Target, a DUF2116 family Zn-ribbon domain-containing protein from Bacteroidota: MEPKTCLHCSKELVGRADKKFCDNQCRNEYNNTQNGTSNNYIRKVNRIIKMNRNILAELTPKDKSIKVTQKELTKLGFSFEYFTNTYTTKAEKTYFFCYEYGYLDLGSNYFALVYNKSYFEEK

Starting design, a 67-residue minibinder: SSAEILEILKYRMRRVVADPNISAATKLIRLRNLKDIAKRNLNEKDFDKFMDEFARLYVRTLRAYDQ

The site is a set of target strands and their adjoining loops, which the binder meets mainly with its third helix. At one end, binder F47, D48, M51 and D52 gather around target K67, L106, S108 and Y110. At the other, binder L62, Y65 and D66 face the target stretch from Y87 to Y95.

All structures and outcomes here are computed predictions, and none has been tested in an experiment. Each round mutates the parent sequence, meaning the best design so far, and is compared with it. Mutations always refer to the binder.

## Round 1: R32L/Y65W

The binder with R32L/Y65W is predicted to be a much weaker hit than the parent sequence. In the parent, R32 on helix 2 sits near the like charge of target K93, and Y65 packs against target K90 and A91. Leucine removes the charge and tryptophan enlarges the ring, but the variant has no reliable pose, and the two effects cannot be separated.

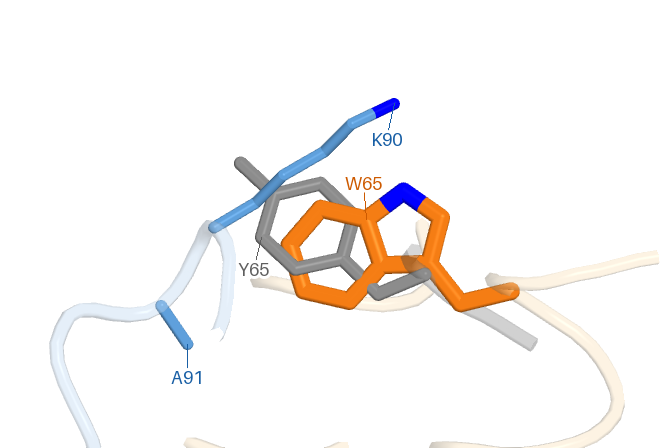
Y65W on the parent's pose beside target K90 and A91, with the old side chain gray, the new one orange and target residues blue. In every panel, a dashed line is a polar contact in that particular model; a bond that most other predictions lack is treated as absent in the text.

## Round 2: D66M

For D66M, predicted binding shows a large loss. D66, near the tip of helix 3, hydrogen-bonds to target Y87, packs on Y87 and T89, and makes hydrogen bonds with K90 that involve both backbones. Methionine cannot replace the carboxylate's polar bonds, which may be why no dependable complex emerges.

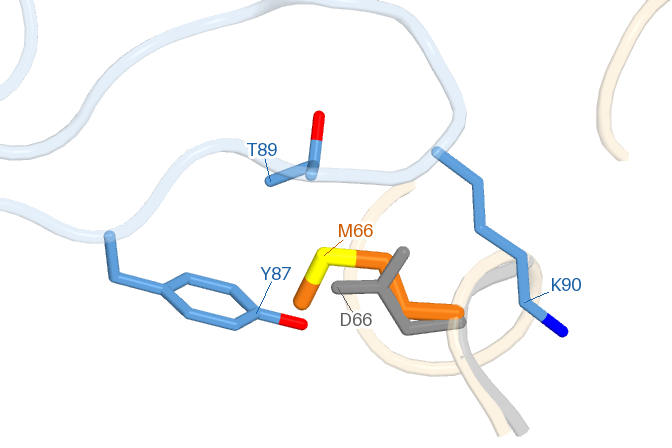
D66M on the parent's pose, with target Y87, T89 and K90.

## Round 3: Y65K

Against the target, Y65K makes for a worse binder in the prediction. Lysine lies against target K90 and A91 just as tyrosine does, so the contacts alone do not explain the drop. A positive charge beside K90 is a plausible cost.

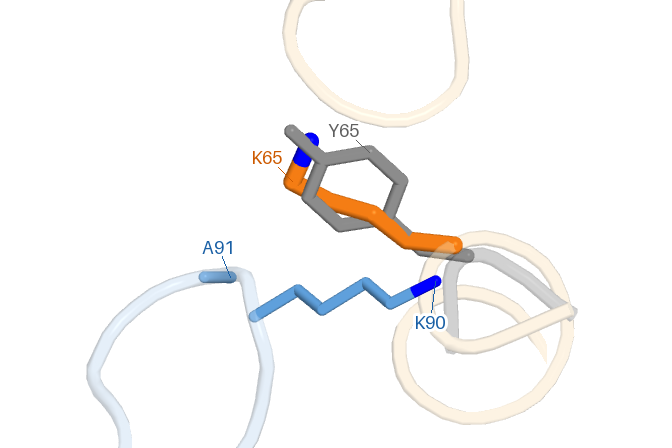
Y65K beside target K90 and A91.

## Round 4: D52F

With D52F, the binder is a far weaker predicted hit. D52, in the middle of helix 3, rests against target K67 and forms a salt bridge with it. Phenylalanine offers bulk but no countercharge, and the model cannot place the variant with confidence.

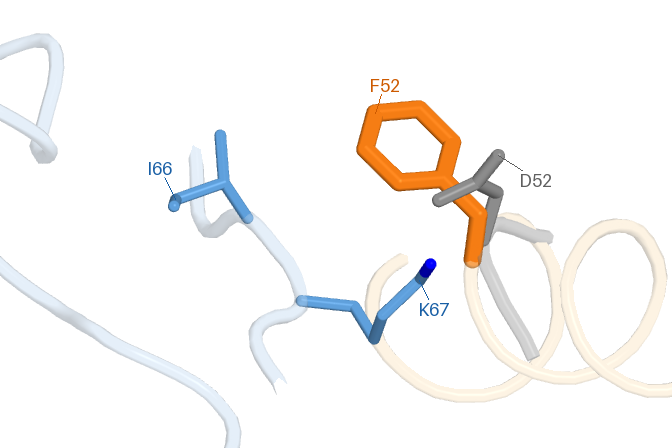
D52F on the parent's pose, with target I66 and K67.

## Round 5: L62R

Modelled binding of the L62R variant falls far below the parent's. L62 on helix 3 packs against target K93 and Y95, a setting where leucine can cover the lysine's carbon chain and the aromatic ring. Arginine would bring a like charge to K93, a likely reason that the pose becomes uncertain.

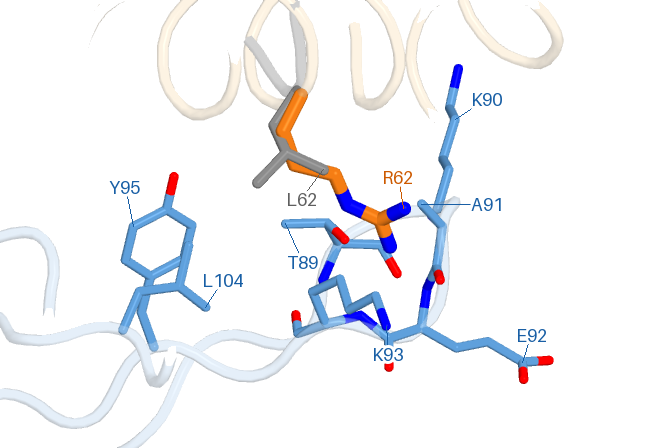
L62R on the parent's pose, with target residues including T89, K93, Y95 and L104.

## Round 6: D66I

D66I is expected to make a much worse binder, with no trustworthy pose. Isoleucine is closer to aspartate in length than methionine is, yet its side chain is equally unable to hydrogen-bond to target Y87 or K90. Its branched shape may also suit the helix end poorly.

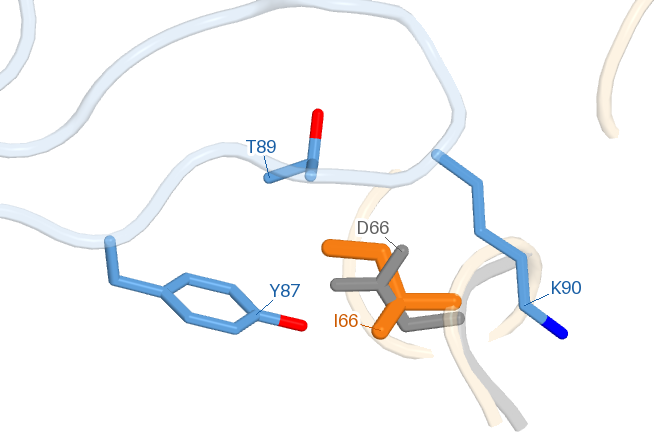
D66I on the parent's pose, with target Y87, T89 and K90.

## Round 7: D52H

The D52H binder comes out as a much weaker hit in the prediction. Histidine can form hydrogen bonds, but it has no negative charge to pair with target K67, and no convincing complex is found. Polarity alone appears insufficient here.

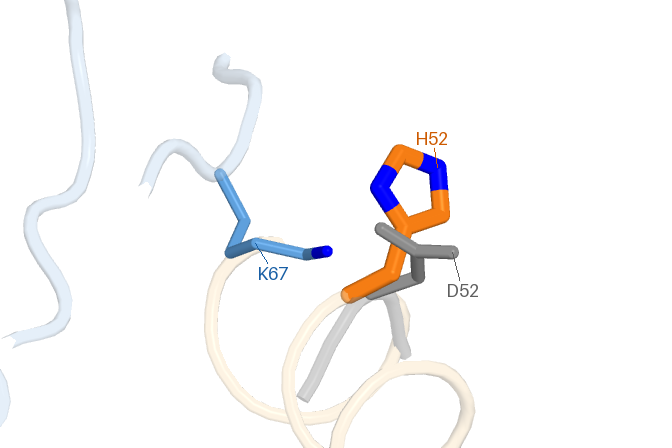
D52H on the parent's pose, with target K67.

## Round 8: F47Y

For F47Y, the computed result is a large loss of binding. F47 on helix 3 packs against target S108 and Y110, and the variant has no settled pose. Tyrosine adds only a hydroxyl, so the ring may occupy a spot with no room or partner for a polar group.

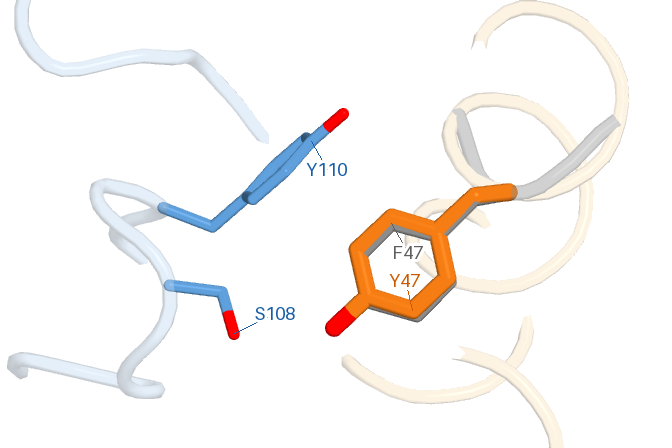
F47Y on the parent's pose, with target S108 and Y110.

## Round 9: D66Y

D66Y makes for a far worse predicted binder, again without a reliable pose. Tyrosine can hydrogen-bond, but it is uncharged and holds its hydroxyl far from the backbone. The bonds to target Y87 and K90 seem to need aspartate's short reach, its charge, or both.

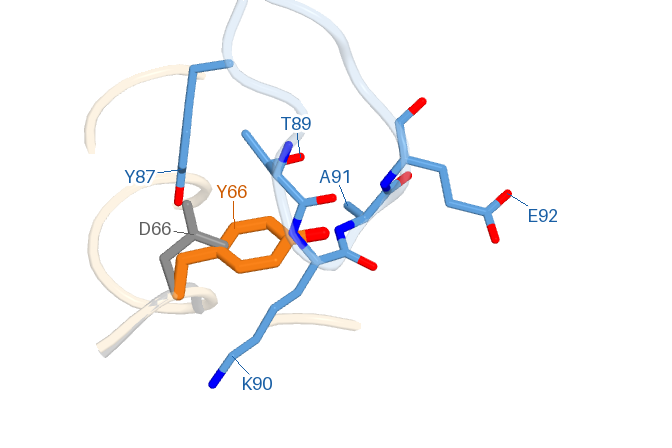
D66Y on the parent's pose, with target Y87 and T89 through E92.

## Round 10: M51R/L62F

The binder carrying M51R/L62F is modelled as a much weaker hit and cannot be placed with confidence. M51 on helix 3 normally nestles against target K67, L106 and Y110, where arginine would add a charge beside a lysine. Phenylalanine at 62 could crowd target K93 and Y95. Either mutation, or both, may be responsible.

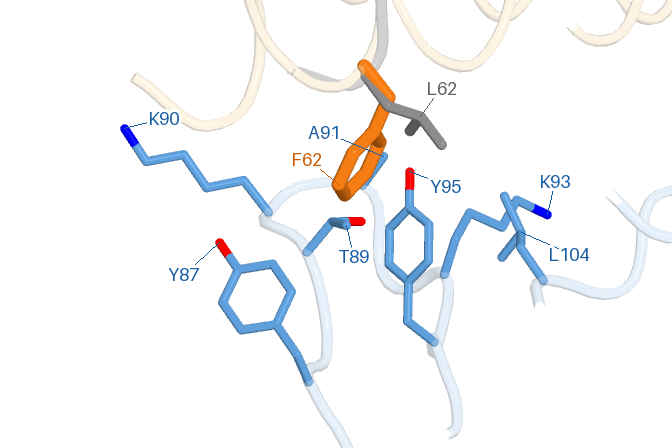
L62F on the parent's pose, with target residues including Y87, T89, K93 and Y95.

## Round 11: Y65G

Predicted binding of the Y65G variant shows a gain over the parent. The ring's packing against target K90 and A91 gives way to a faint touch on K90, while binder L62 picks up a contact with target T89. Removing the side chain may let this end of the helix settle differently. Y65G joins the parent sequence.

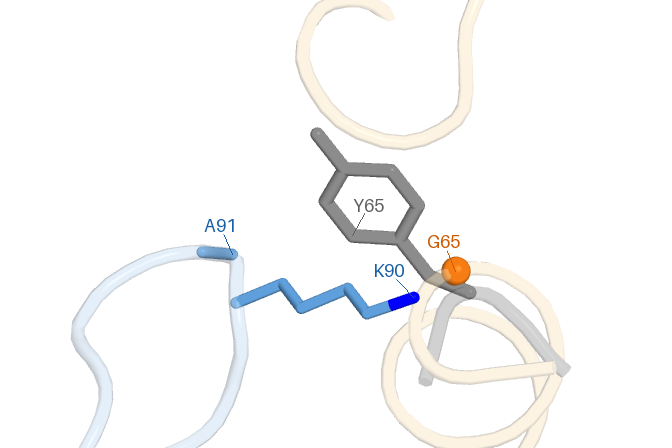
Y65G beside target K90 and A91.

## Round 12: D52G

In the model, D52G makes a much worse binder, with no dependable pose. Glycine gives up both the packing and the salt bridge with target K67, and may loosen the helix. Since large and tiny replacements fare alike, the lost charge is the simplest shared explanation.

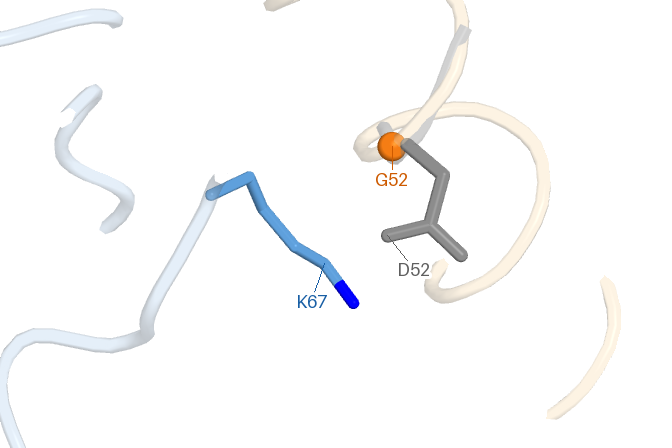
D52G on the parent's pose, with target K67.

## Round 13: Y58D

With Y58D, the predicted hit is far weaker than the parent. Y58 on helix 3 covers target L104 and L106, whereas aspartate keeps no steady target contact and the binder adopts a different pose. A short, charged side chain is probably a poor match for two leucines.

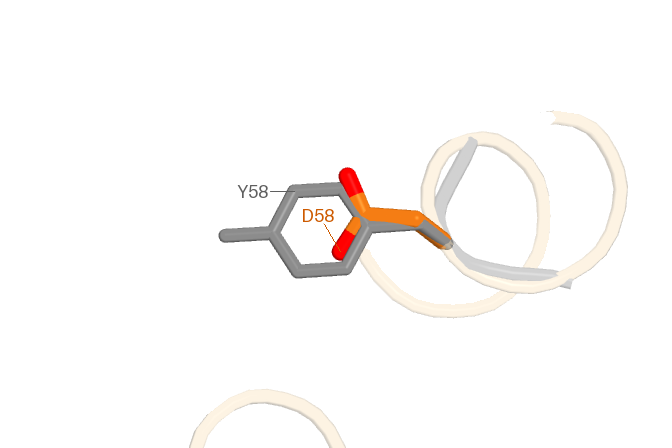
Y58D with the parent binder laid onto the variant's pose, where no target residue is near enough to be drawn.

## Round 14: R56E

For R56E, computed binding improves on the parent's. Both arginine and glutamate at this helix 3 position only graze target S65, so direct contacts do not account for the gain. Reversing the charge may suit a lysine-rich target face. R56E is carried forward alongside Y65G.

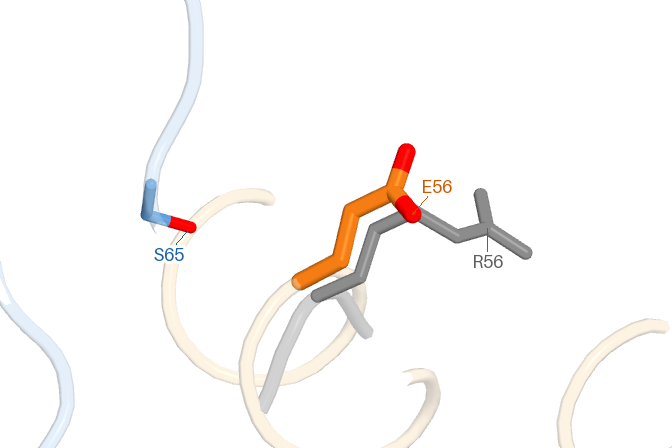
R56E beside target S65.

## Round 15: D52G/E56Q

D52G/E56Q makes for a much worse binder in the prediction, and the pose is uncertain. The pair removes the salt bridge to target K67 and neutralizes the glutamate near target S65. D52G alone brings a large loss in round 12, so this says little about glutamine at 56.

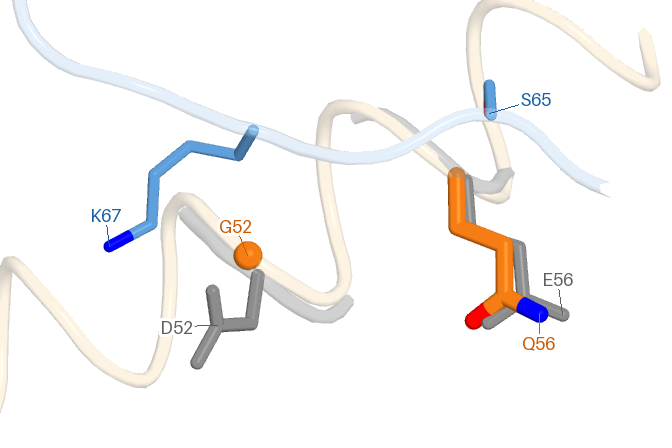
D52G/E56Q on the parent's pose, with target S65 and K67.

## Round 16: K35M/G65Y

The binder with K35M/G65Y is a stronger predicted hit than the parent. On helix 2, K35's hydrogen bond to target S108 is exchanged for methionine packing on G107, and binder R32 gains a hydrogen bond to the backbone of target L106. The restored Y65 again meets target K90 and A91, while L62 loses its contact with T89.

An uncharged side chain may lie more easily against the exposed backbone at G107, though neither mutation is tested alone on this parent. Both are kept, so the parent sequence now differs from the start by K35M/R56E.

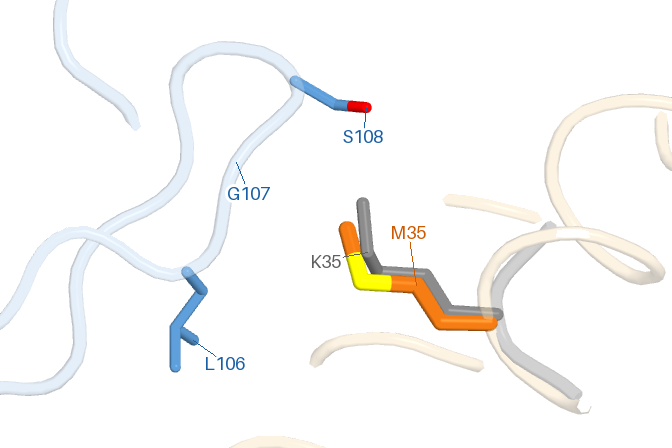
K35M beside target L106, G107 and S108.

## Round 17: Y65K

On the updated parent, Y65K gives a loss in predicted binding. As in round 3, lysine retains the packing against target K90 and A91. The same result in two backgrounds supports the inference that positive charge is unwelcome here.

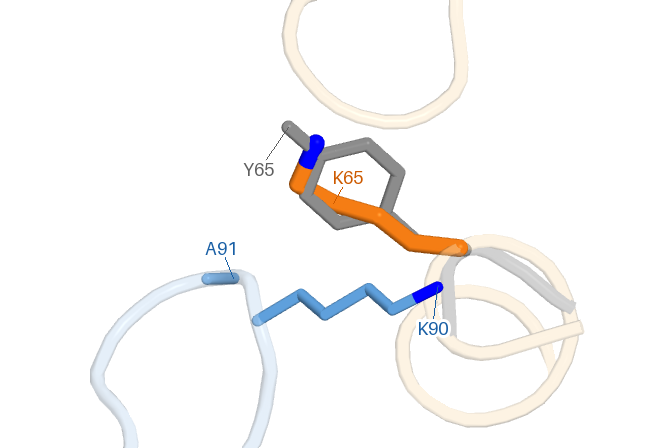
Y65K next to target K90 and A91.

## Round 18: A55E

A55E leaves predicted binding about unchanged. Alanine on helix 3 touches only target K67, while glutamate hydrogen-bonds to S65 and packs against S65, I66, K67, L106 and A112. Binder L62, D66 and Q67 gain contacts with target T89, Y87 and K90 respectively, and V59 loses S65. The cost of partly burying a carboxylate may cancel the added contacts, and the parent keeps A55.

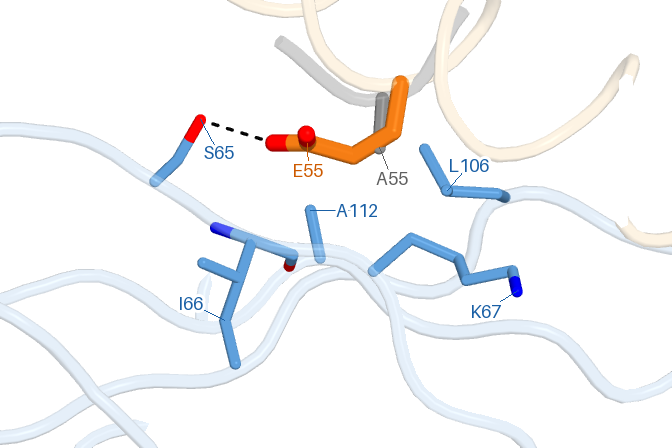
A55E with target S65, I66, K67, L106 and A112.

## Round 19: M51W/D66F

The M51W/D66F binder is predicted to be a far weaker hit, with no credible pose. Tryptophan may be too bulky between target K67, L106 and Y110, and phenylalanine forfeits aspartate's side-chain hydrogen bonds near Y87 and K90. The earlier replacements of D66 suggest that D66F could suffice, leaving the effect of M51W unknown.

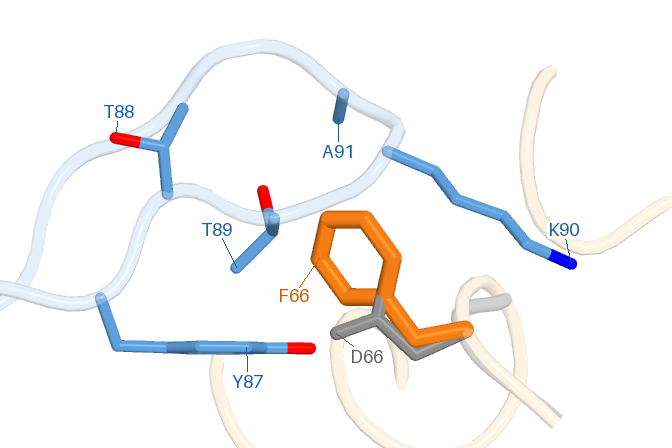
D66F on the parent's pose, with target Y87 through A91.

## The resulting design

The best design comes from round 16 and carries K35M/R56E. It is predicted to bind far better than the start, with a confidently modelled interface.

Final sequence: SSAEILEILKYRMRRVVADPNISAATKLIRLRNLMDIAKRNLNEKDFDKFMDEFAELYVRTLRAYDQ

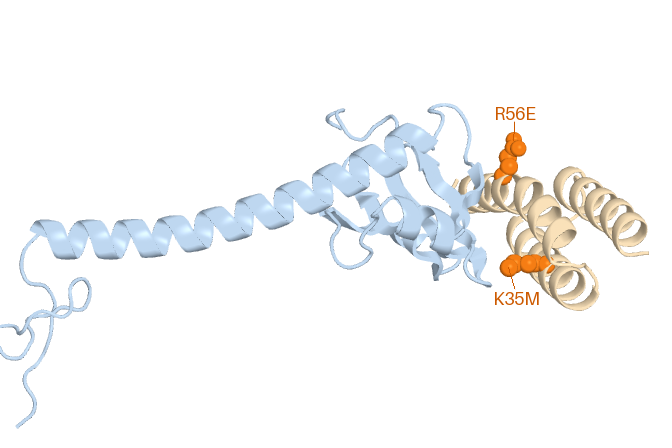
The final complex, with the target pale blue, the binder pale orange and the side chains that differ from the start as orange spheres.

The predictions favor a helix with two acidic anchors. Binder D52, accompanied by D48, pairs with target K67, while binder D66 hydrogen-bonds to target Y87 and K90. Every tested replacement of D52 or D66 brings a large predicted loss.

Along the same helix, the model favors closely fitted hydrophobic side chains: F47 against target S108 and Y110, Y58 over L104 and L106, and L62 against K93 and Y95. M51 also packs centrally, though it is never mutated alone. A hydroxyl at 47, aspartate at 58 and arginine at 62 are best avoided.

The predicted gains come at the edges. The favored design has glutamate at 56 and methionine at 35, and position 65 accepts tyrosine or glycine more readily than lysine. Overall, the predictions favor preserving the anchors and the hydrophobic core of the interface while trimming positive charge around it.